# Reshaping a minibinder against a Crp/Fnr family regulator

The target was a Crp/Fnr family transcriptional regulator from Acidithiobacillaceae, possibly one domain of it: MNSRERHFLRVLRKLGSAEQEQVLAFADFLKSRQQPEPAVAPQEPKMLPARDGETVVGAIKRLRESYAMLDAKAMLNDTSNLMSRHVVGGEAAESVIMELEKMFERHYQRYCGAPEDA

The starting design was a 78-residue minibinder: SEVPFAMQGTILRFLVRAARTGDRREARELIRIGKEKHDNVAGLFELFKDEMEPEVARLIKRILEGLERLIRRLERES

A model of the two together, with the target as the first chain:
Amino acid sequence: MNSRERHFLRVLRKLGSAEQEQVLAFADFLKSRQQPEPAVAPQEPKMLPARDGETVVGAIKRLRESYAMLDAKAMLNDTSNLMSRHVVGGEAAESVIMELEKMFERHYQRYCGAPEDA
Amino acid sequence: SEVPFAMQGTILRFLVRAARTGDRREARELIRIGKEKHDNVAGLFELFKDEMEPEVARLIKRILEGLERLIRRLERES
């Protein structure tokens, strides 16, 4: 439970029963307005064509632009691991780029599934 | 398992191999490989430098400087 939730509960506990019910009713109302239907859809990836002879760095730049909704800090470790397969392991750029595309898509699918469905 | 440390280890092994070369054709090939590794590490750094911890960023800069010095040395000798 995070600090925001702890604060909310602290305030709630100091309210009388009637006020607690009103807060809960309003929370339920706001929750019911959050649609499981795609009235508010996740951002779509920007489709950018891969360039002929694309470098690993060029692909990372393209994929970050395509998936701009994904947090760059969250992508850093996985991106660095795949770059290391190229730099350290000597894996061909073509192969590493394919894995980069799969990795960004997996993060995008997680991003799509992360929003609460109500 | 820190990816910058794995890159540092590999680059260090590459630097040691390059320092021991006596063959001019091998030296030219090592220059090509070294520039490729440099460009990849530099590109990753430029794309993610704002997301990196300061110690990681400093380590990457040291790796890049080491590669640059080695490449210049090999170019001078070839």
């Amino acid at each position: 439970m995070n600090s925001r939730e702890r604060h909310f509960l602290r305030v709630l506990r100091k309210l009388g029963s009637a006020e607690q019910e009103q807060v809960l009713a309003f929370a339920d109302f706001l929750k019911s307005r959050q649609q499981p239907e795609p009235a508010v859809a996740p951002q779509e990836p920007k489709m950018l064509p891969a360039r002929d002879g694309e470098t690993v760095v060029g692909a990372i730049k393209r994929l970050r632009e395509s998936y701009a909704m994904l947090d760059a800090k969250a992508m850093l470790n996985d991106t660095s691991n795949l770059m290391s397969r190229h730099v350290v392991g000597g894996e061909a750029a073509e192969s590493v780029i394919m894995e980069l595309e799969k990795m960004f898509e997996r993060h995008y699918q997680r991003y799509c599934g992360a929003p609460e469905d109500a | 398992s820190e990816v910058p440390f794995a890159m540092q280890g590999t680059i260090l092994r590459f630097l040691v191999r390059a320092a021991r070369t006596g063959d001019r054709r091998e030296a030219r090939e090592l220059i090509r490989i070294g520039k490729e590794k440099h460009d990849n590490v530099a590109g990753l750094f430029e794309l993610f430098k704002d997301e990196m911890e300061p110690e990681v960023a400093r380590l990457i800069k040291r790796i890049l400087e080491g590669l640059e010095r080695l490449i210049r040395r090999l170019e001078r000798e070839s």

The target site was mostly helical. It combined nonpolar side chains (V57, I60, L76, M83, V87, V88) with polar ones (T79, S80, N81, S84, H86) and positive charges (K61, R64, K73). The binder faced it with its first two helices.

All structures here were computed, and every verdict on binding was a prediction drawn from a modeled interface rather than a measurement. In each trial, a script changed residues of the best design so far, called the incumbent.

## Trial 1: G43→V/L44→S

In the binder's second helix, G43 grazed target V57, while L44 rested against target S80 and M83. The variant was a far poorer predicted binder than the incumbent. No reliable bound arrangement emerged. Serine may have given up nonpolar packing, or valine may have crowded the space beside it.

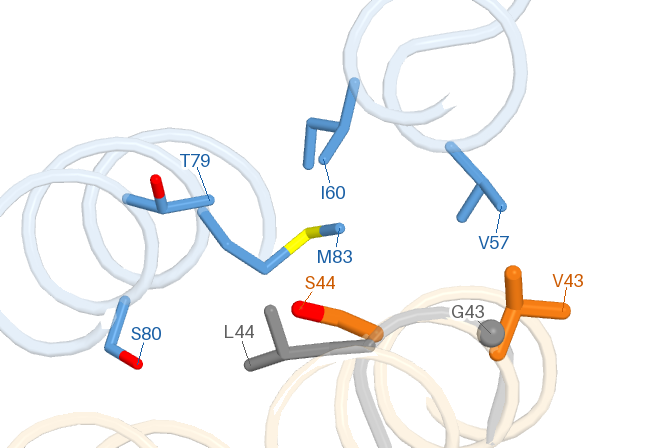
G43→V/L44→S laid onto the incumbent's pose, with old side chains in gray, new ones in orange, and target V57, I60, S80 and M83 in blue. Here and below, any dashes link polar atoms that lie close in one sampled model; a bond that most other predictions lack is treated as absent in the text.

## Trial 2: T10→V/G43→V

T10, in the first helix, touched target V88, and G43 lay near target V57. Placing valine at both positions made a much poorer predicted binder, with no dependable placement on the target. The recurrence of G43→V cast suspicion on that branched side chain, although neither change was tested alone.

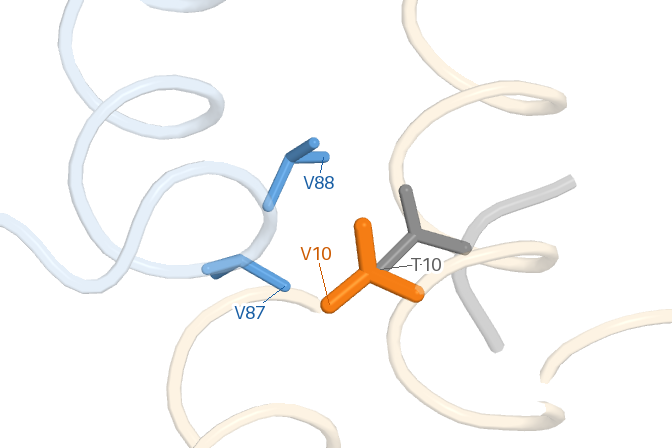
T10→V overlaid on the incumbent's pose beside target V87 and V88.

## Trial 3: G43→W/L47→E

One helical turn from G43 and its light contact with target V57, binder L47 leaned on target I60 and K61 and had a backbone hydrogen bond with R64. The result was a far poorer predicted binder.

W43 reached target V57, I60 and K61, and E47 formed a salt bridge with R64. However, binder F48 lost its packing against target I60 and M75. The new interactions apparently did not repay the disruption of existing nonpolar contacts.

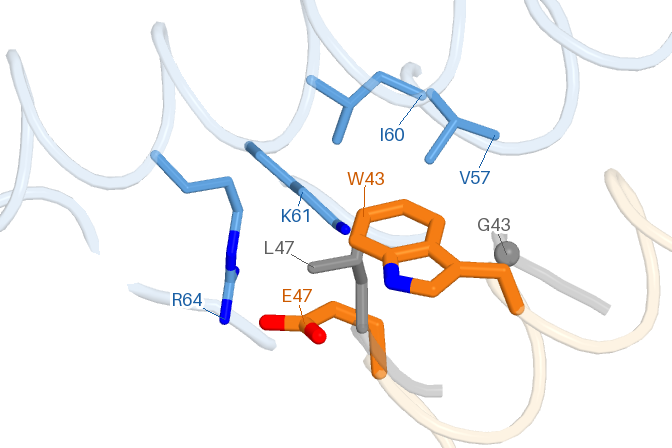
G43→W/L47→E with target V57, I60, K61 and R64.

## Trial 4: E36→K/D39→Y

These acidic second-helix residues sat at the interface's edge, E36 brushing target H86 and D39 brushing target V57. Replacing them yielded a much poorer predicted binder. The complex could not be modeled confidently, and such faint original contacts did not explain so large a loss.

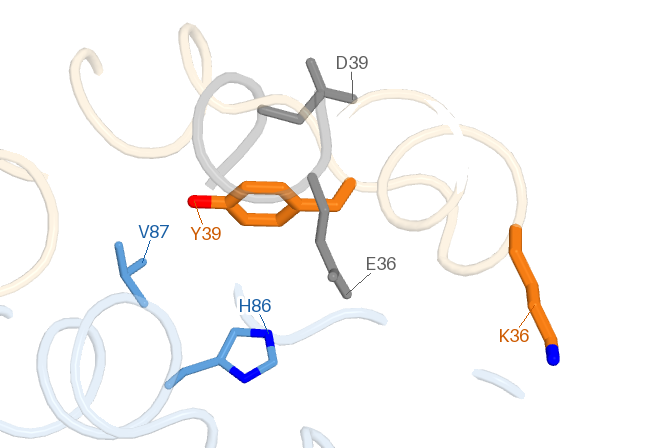
E36→K/D39→Y superimposed on the incumbent's pose near target H86 and V87.

## Trial 5: T10→Y/G43→L

Larger side chains replaced both T10, against target V88, and G43, beside target V57. This design was a far poorer predicted binder, and its position on the target was uncertain. Every enlargement of G43 had accompanied a large loss, suggesting little room there.

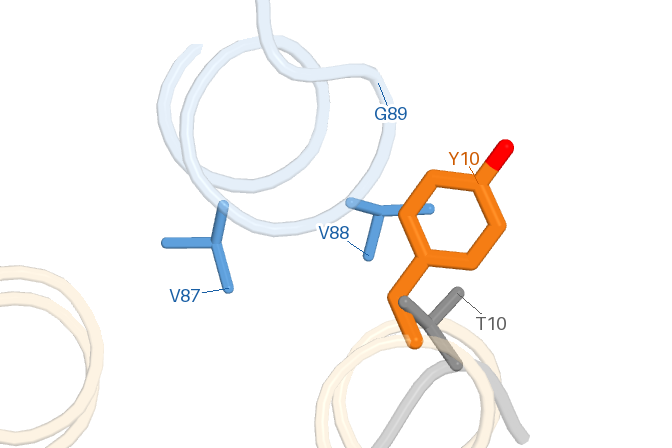
T10→Y with target V87, V88 and G89.

## Trial 6: L44→S/F48→H

Binder L44 contacted target S80 and M83, while F48, a turn farther along, nestled among target I60, R64, M75, L76 and T79. The pair of changes gave a much poorer predicted binder that lacked a convincing bound structure. Making both positions more polar probably weakened the helix's hydrophobic face.

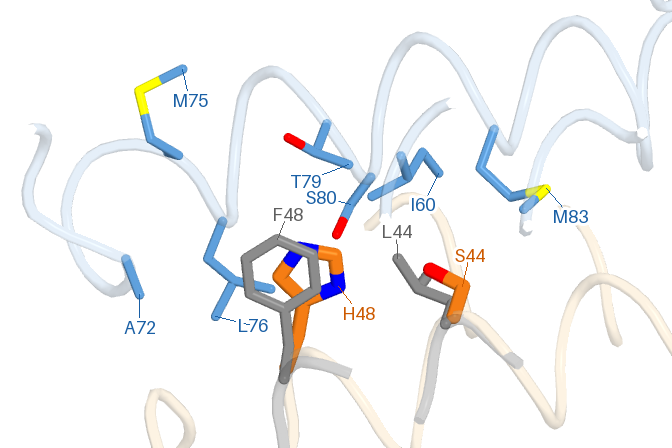
L44→S/F48→H laid onto the incumbent's pose among target I60, M75, L76, T79 and M83.

## Trial 7: V3→Q/F48→K

V3, early in the first helix, lay against target S80 and N81, and F48 occupied the patch around target L76. A far poorer predicted binder resulted. Its contacts could not be assigned reliably, but lysine may have been ill suited to a largely nonpolar patch bordered by the target's positive R64.

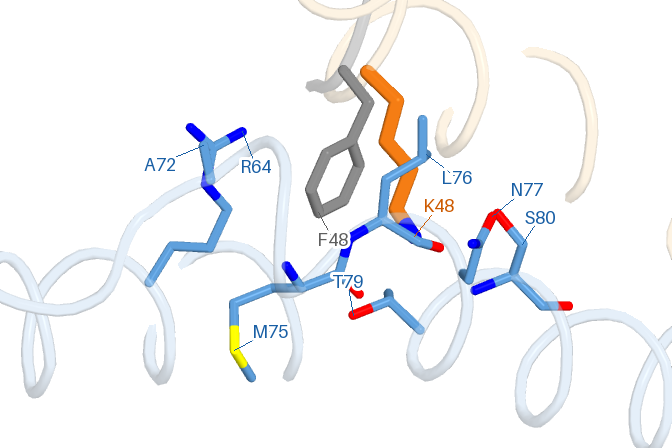
F48→K overlaid on the incumbent's pose near target R64, M75, L76 and T79.

## Trial 8: N40→M/G43→M

N40, in the second helix, touched target M83 and V87 and hydrogen-bonded to H86; G43 skimmed target V57. With methionine at both positions, the design was a much poorer predicted binder and had no well-defined placement. Losing the asparagine's polar group, adding bulk at 43, or both could have been responsible.

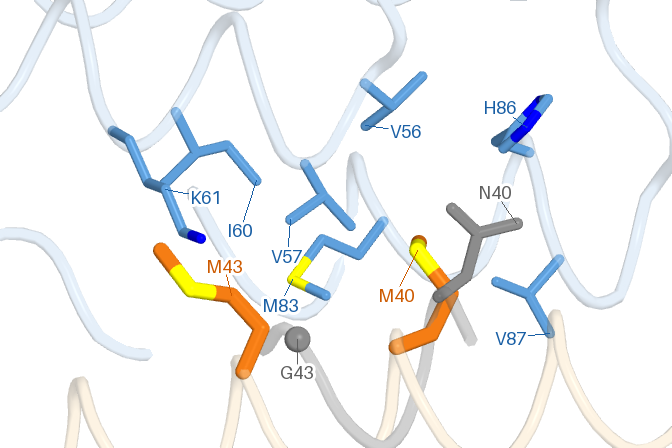
N40→M/G43→M with target V57, I60, M83, H86 and V87.

## Trial 9: N40→L/E51→Q

Binder N40 supplied the hydrogen bond to target H86, while E51, at the end of the second helix, met target A72 and K73. This variant, too, was a far poorer predicted binder. No trustworthy complex emerged, but both nonpolar replacements of N40 had now accompanied losses, hinting that its small amide mattered.

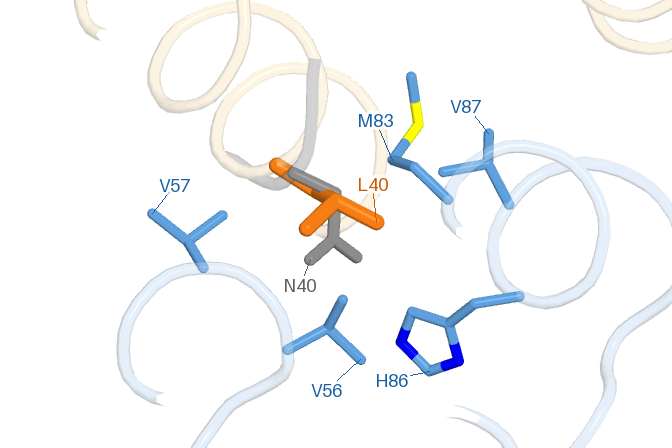
N40→L with target V56, V57, M83, H86 and V87.

## Trial 10: V3→T/M7→H

In the first helix, V3 contacted target S80 and N81, and M7 lay across target M83 and S84. Together the changes made a better predicted binder, which became the incumbent.

T3 held no steady contact, but H7 hydrogen-bonded to the backbone of target S84 and touched S84 and V87. Binder P4 gained a backbone hydrogen bond with target S80. These polar interactions may have outweighed the costs: binder N40 and M52 lost contact with target V87 and L76, respectively, and binder E51 approached the like-charged target D71.

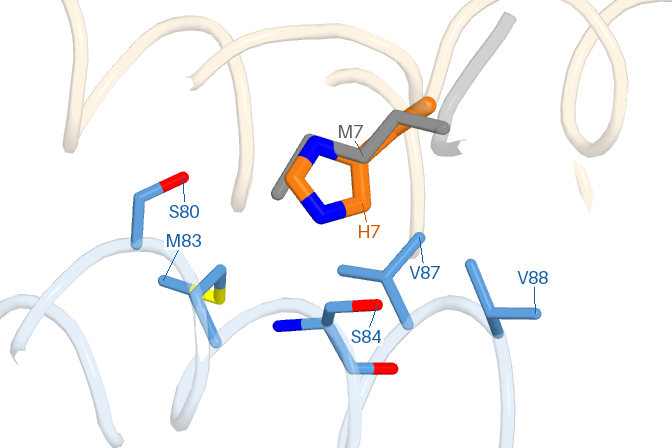
M7→H with target S80, M83, S84, V87 and V88.

## Trial 11: P4→W/H7→M

Binder P4 touched target L76 and had a backbone hydrogen bond with S80, while H7 engaged target S84 and V87. Introducing tryptophan and restoring methionine produced a far better predicted binder. It became the incumbent, carrying T3, W4 and M7 forward.

W4 hydrogen-bonded to target S80, and M7 now spanned target M83, S84, V87 and V88. T3 settled against target S80 and hydrogen-bonded to N81, while binder N40 bonded to the backbone of target V57. Although binder L44 and F48 each shed some packing, the first helix seemed better seated. The gain could not be assigned to either change alone.

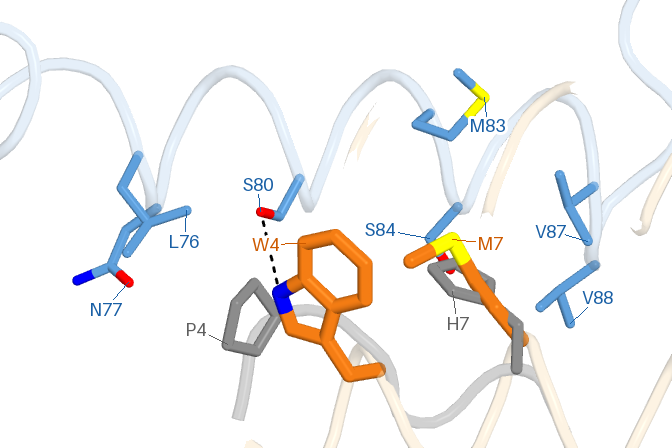
P4→W/H7→M with target L76, S80, M83, S84, V87 and V88.

## Trial 12: F48→E/D50→W

Binder F48 now contacted target R64, A72, M75, L76 and T79, whereas nearby D50 had no consistent partner. The variant was neither a better nor a poorer predicted binder, so the incumbent stayed.

E48 still touched target L76 and hydrogen-bonded to T79, and W50 reached target R10. These contacts, with new hydrogen bonds from binder E36 and N40, may have offset the missing phenyl ring and the loss of W4's bond to target S80.

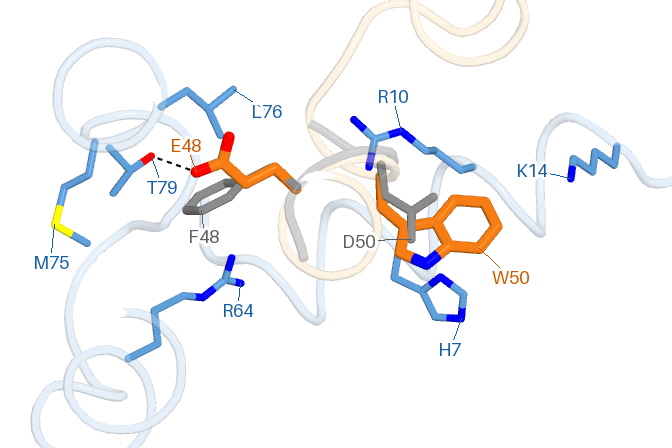
F48→E/D50→W with target R10, R64, M75, L76 and T79.

## Trial 13: F45→H/L47→M

On the second helix, F45 made no lasting target contact, while L47 rested on target I60 and K61. Predicted binding was essentially unchanged, and neither change was kept. H45 remained unengaged. M47 preserved leucine's contacts and added target V57, suggesting that another sizable nonpolar side chain could do the same job.

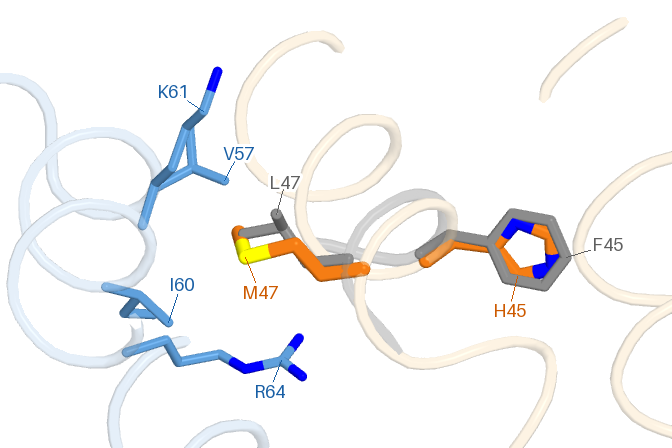
F45→H/L47→M with target V57, I60, K61 and R64.

## Trial 14: A6→Q/D50→P

A6, in the first helix, only grazed target V88, and D50 lacked a steady partner. The outcome was a comparable predicted binder, leaving the incumbent in place. Q6 and P50 engaged the target no more than their predecessors. Proline often disrupts helices, but lying near the helix's end may have limited its cost.

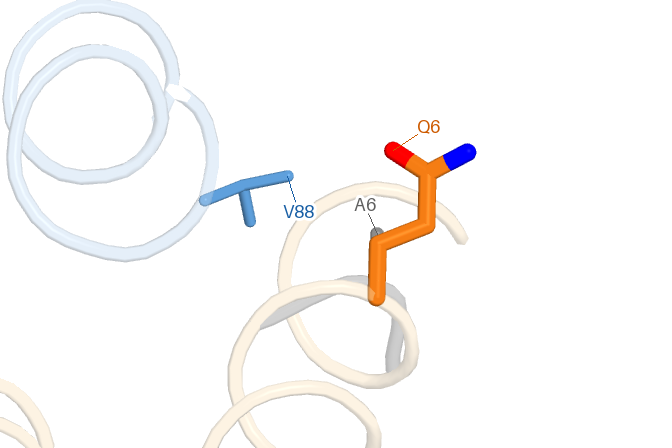
A6→Q beside target V88.

## Trial 15: L47→A/F48→Q

Binder L47 covered target I60 and K61, and F48 covered the patch around target M75 and L76. Changing both gave a poorer predicted binder.

A47 retained only the backbone hydrogen bond with target R64. Q48 touched target L76 and hydrogen-bonded to its backbone, but lacked the ring's broad reach. Binder W4 also lost its bond to target S80. Reduced packing probably hurt, with less to compensate than in trial 12.

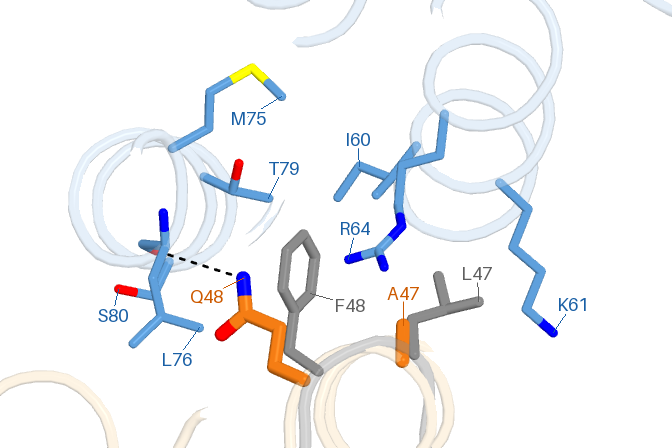
L47→A/F48→Q with target I60, K61, R64, M75, L76 and T79.

## Trial 16: T10→Y/E51→Q

Binder T10 met target V88, and E51 met target A72 and K73. As a predicted binder, the variant was about level with the incumbent and was not adopted.

Y10 contacted target V87 as well as V88, and Q51 kept glutamate's contacts without its charge. Their tolerance here pointed to G43→L and N40→L as the likelier problems in trials 5 and 9, although the incumbent had since changed.

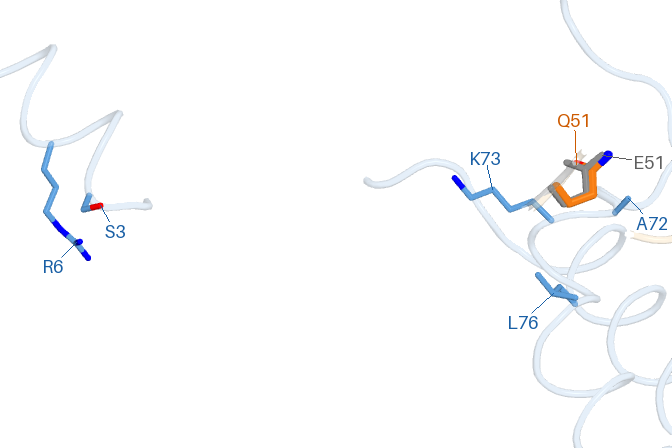
E51→Q with target A72, K73 and L76.

## Trial 17: M7→V/T10→L

M7 stretched across target M83, S84, V87 and V88, with T10 also touching V88. This combination was a poorer predicted binder. L10 maintained the V88 contact, but V7 reached only target S84. Valine was probably too short to cover the nonpolar surface, and extra packing elsewhere did not appear to compensate.

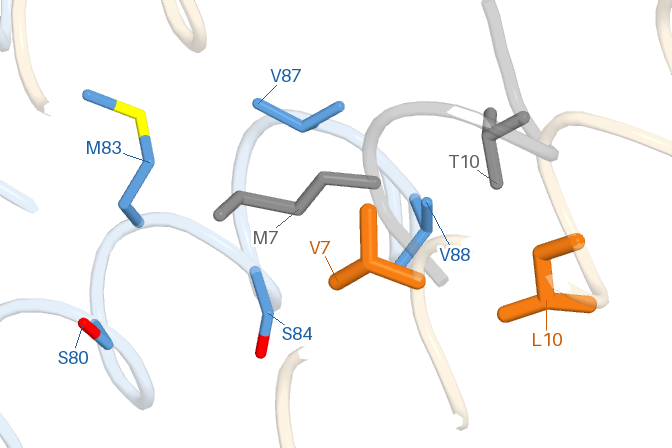
M7→V/T10→L with target S80, M83, S84, V87 and V88.

## Trial 18: D50→Q/E51→T

At the second helix's end, D50 had no stable contact and E51 lay against target A72 and K73. Neutralizing both left a similar predicted binder, and the incumbent remained. Q50 found no steady partner, while T51 kept the old contacts and added target L76. Negative charge here therefore seemed dispensable.

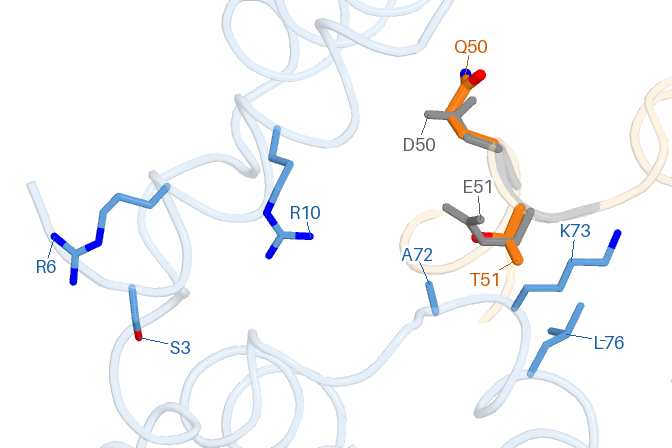
D50→Q/E51→T with target R6, R10, A72, K73 and L76.

## The final design and what the target favored

The best design came from trial 11: SETWFAMQGTILRFLVRAARTGDRREARELIRIGKEKHDNVAGLFELFKDEMEPEVARLIKRILEGLERLIRRLERES

It differed from the start by V3→T/P4→W and was a far better predicted binder, with a confidently modeled interface.

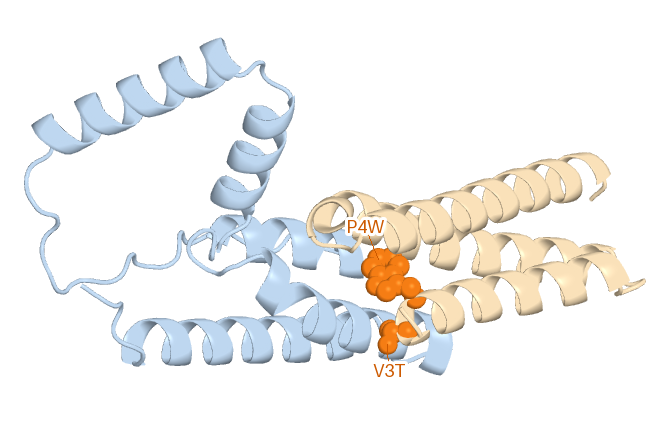
The final complex, with the target in pale blue, the binder in pale orange and side chains differing from the start as orange spheres.

On the binder's first helix, the predictions favored T3 and W4 together, hydrogen-bonding to target N81 and S80, and a long nonpolar M7 across target M83, V87 and V88. On the second, they favored polar N40, tiny G43 and hydrophobic side chains at 44, 47 and 48 facing target I60, L76 and M83. Methionine could serve at 47, while a polar replacement at 48 broke even only as glutamate paired with W50. Binder K37 and V41 contacted target V87 but were never varied.

Binder positions 6, 10, 45, 50 and 51 tolerated changes without clear benefit. Because changes always came in pairs, individual preferences remained inferences, but the predictions argued against enlarging G43, making N40 nonpolar, swapping L44 for serine, shortening M7 to valine, combining E36→K/D39→Y, or stripping the packing from 47 and 48 together.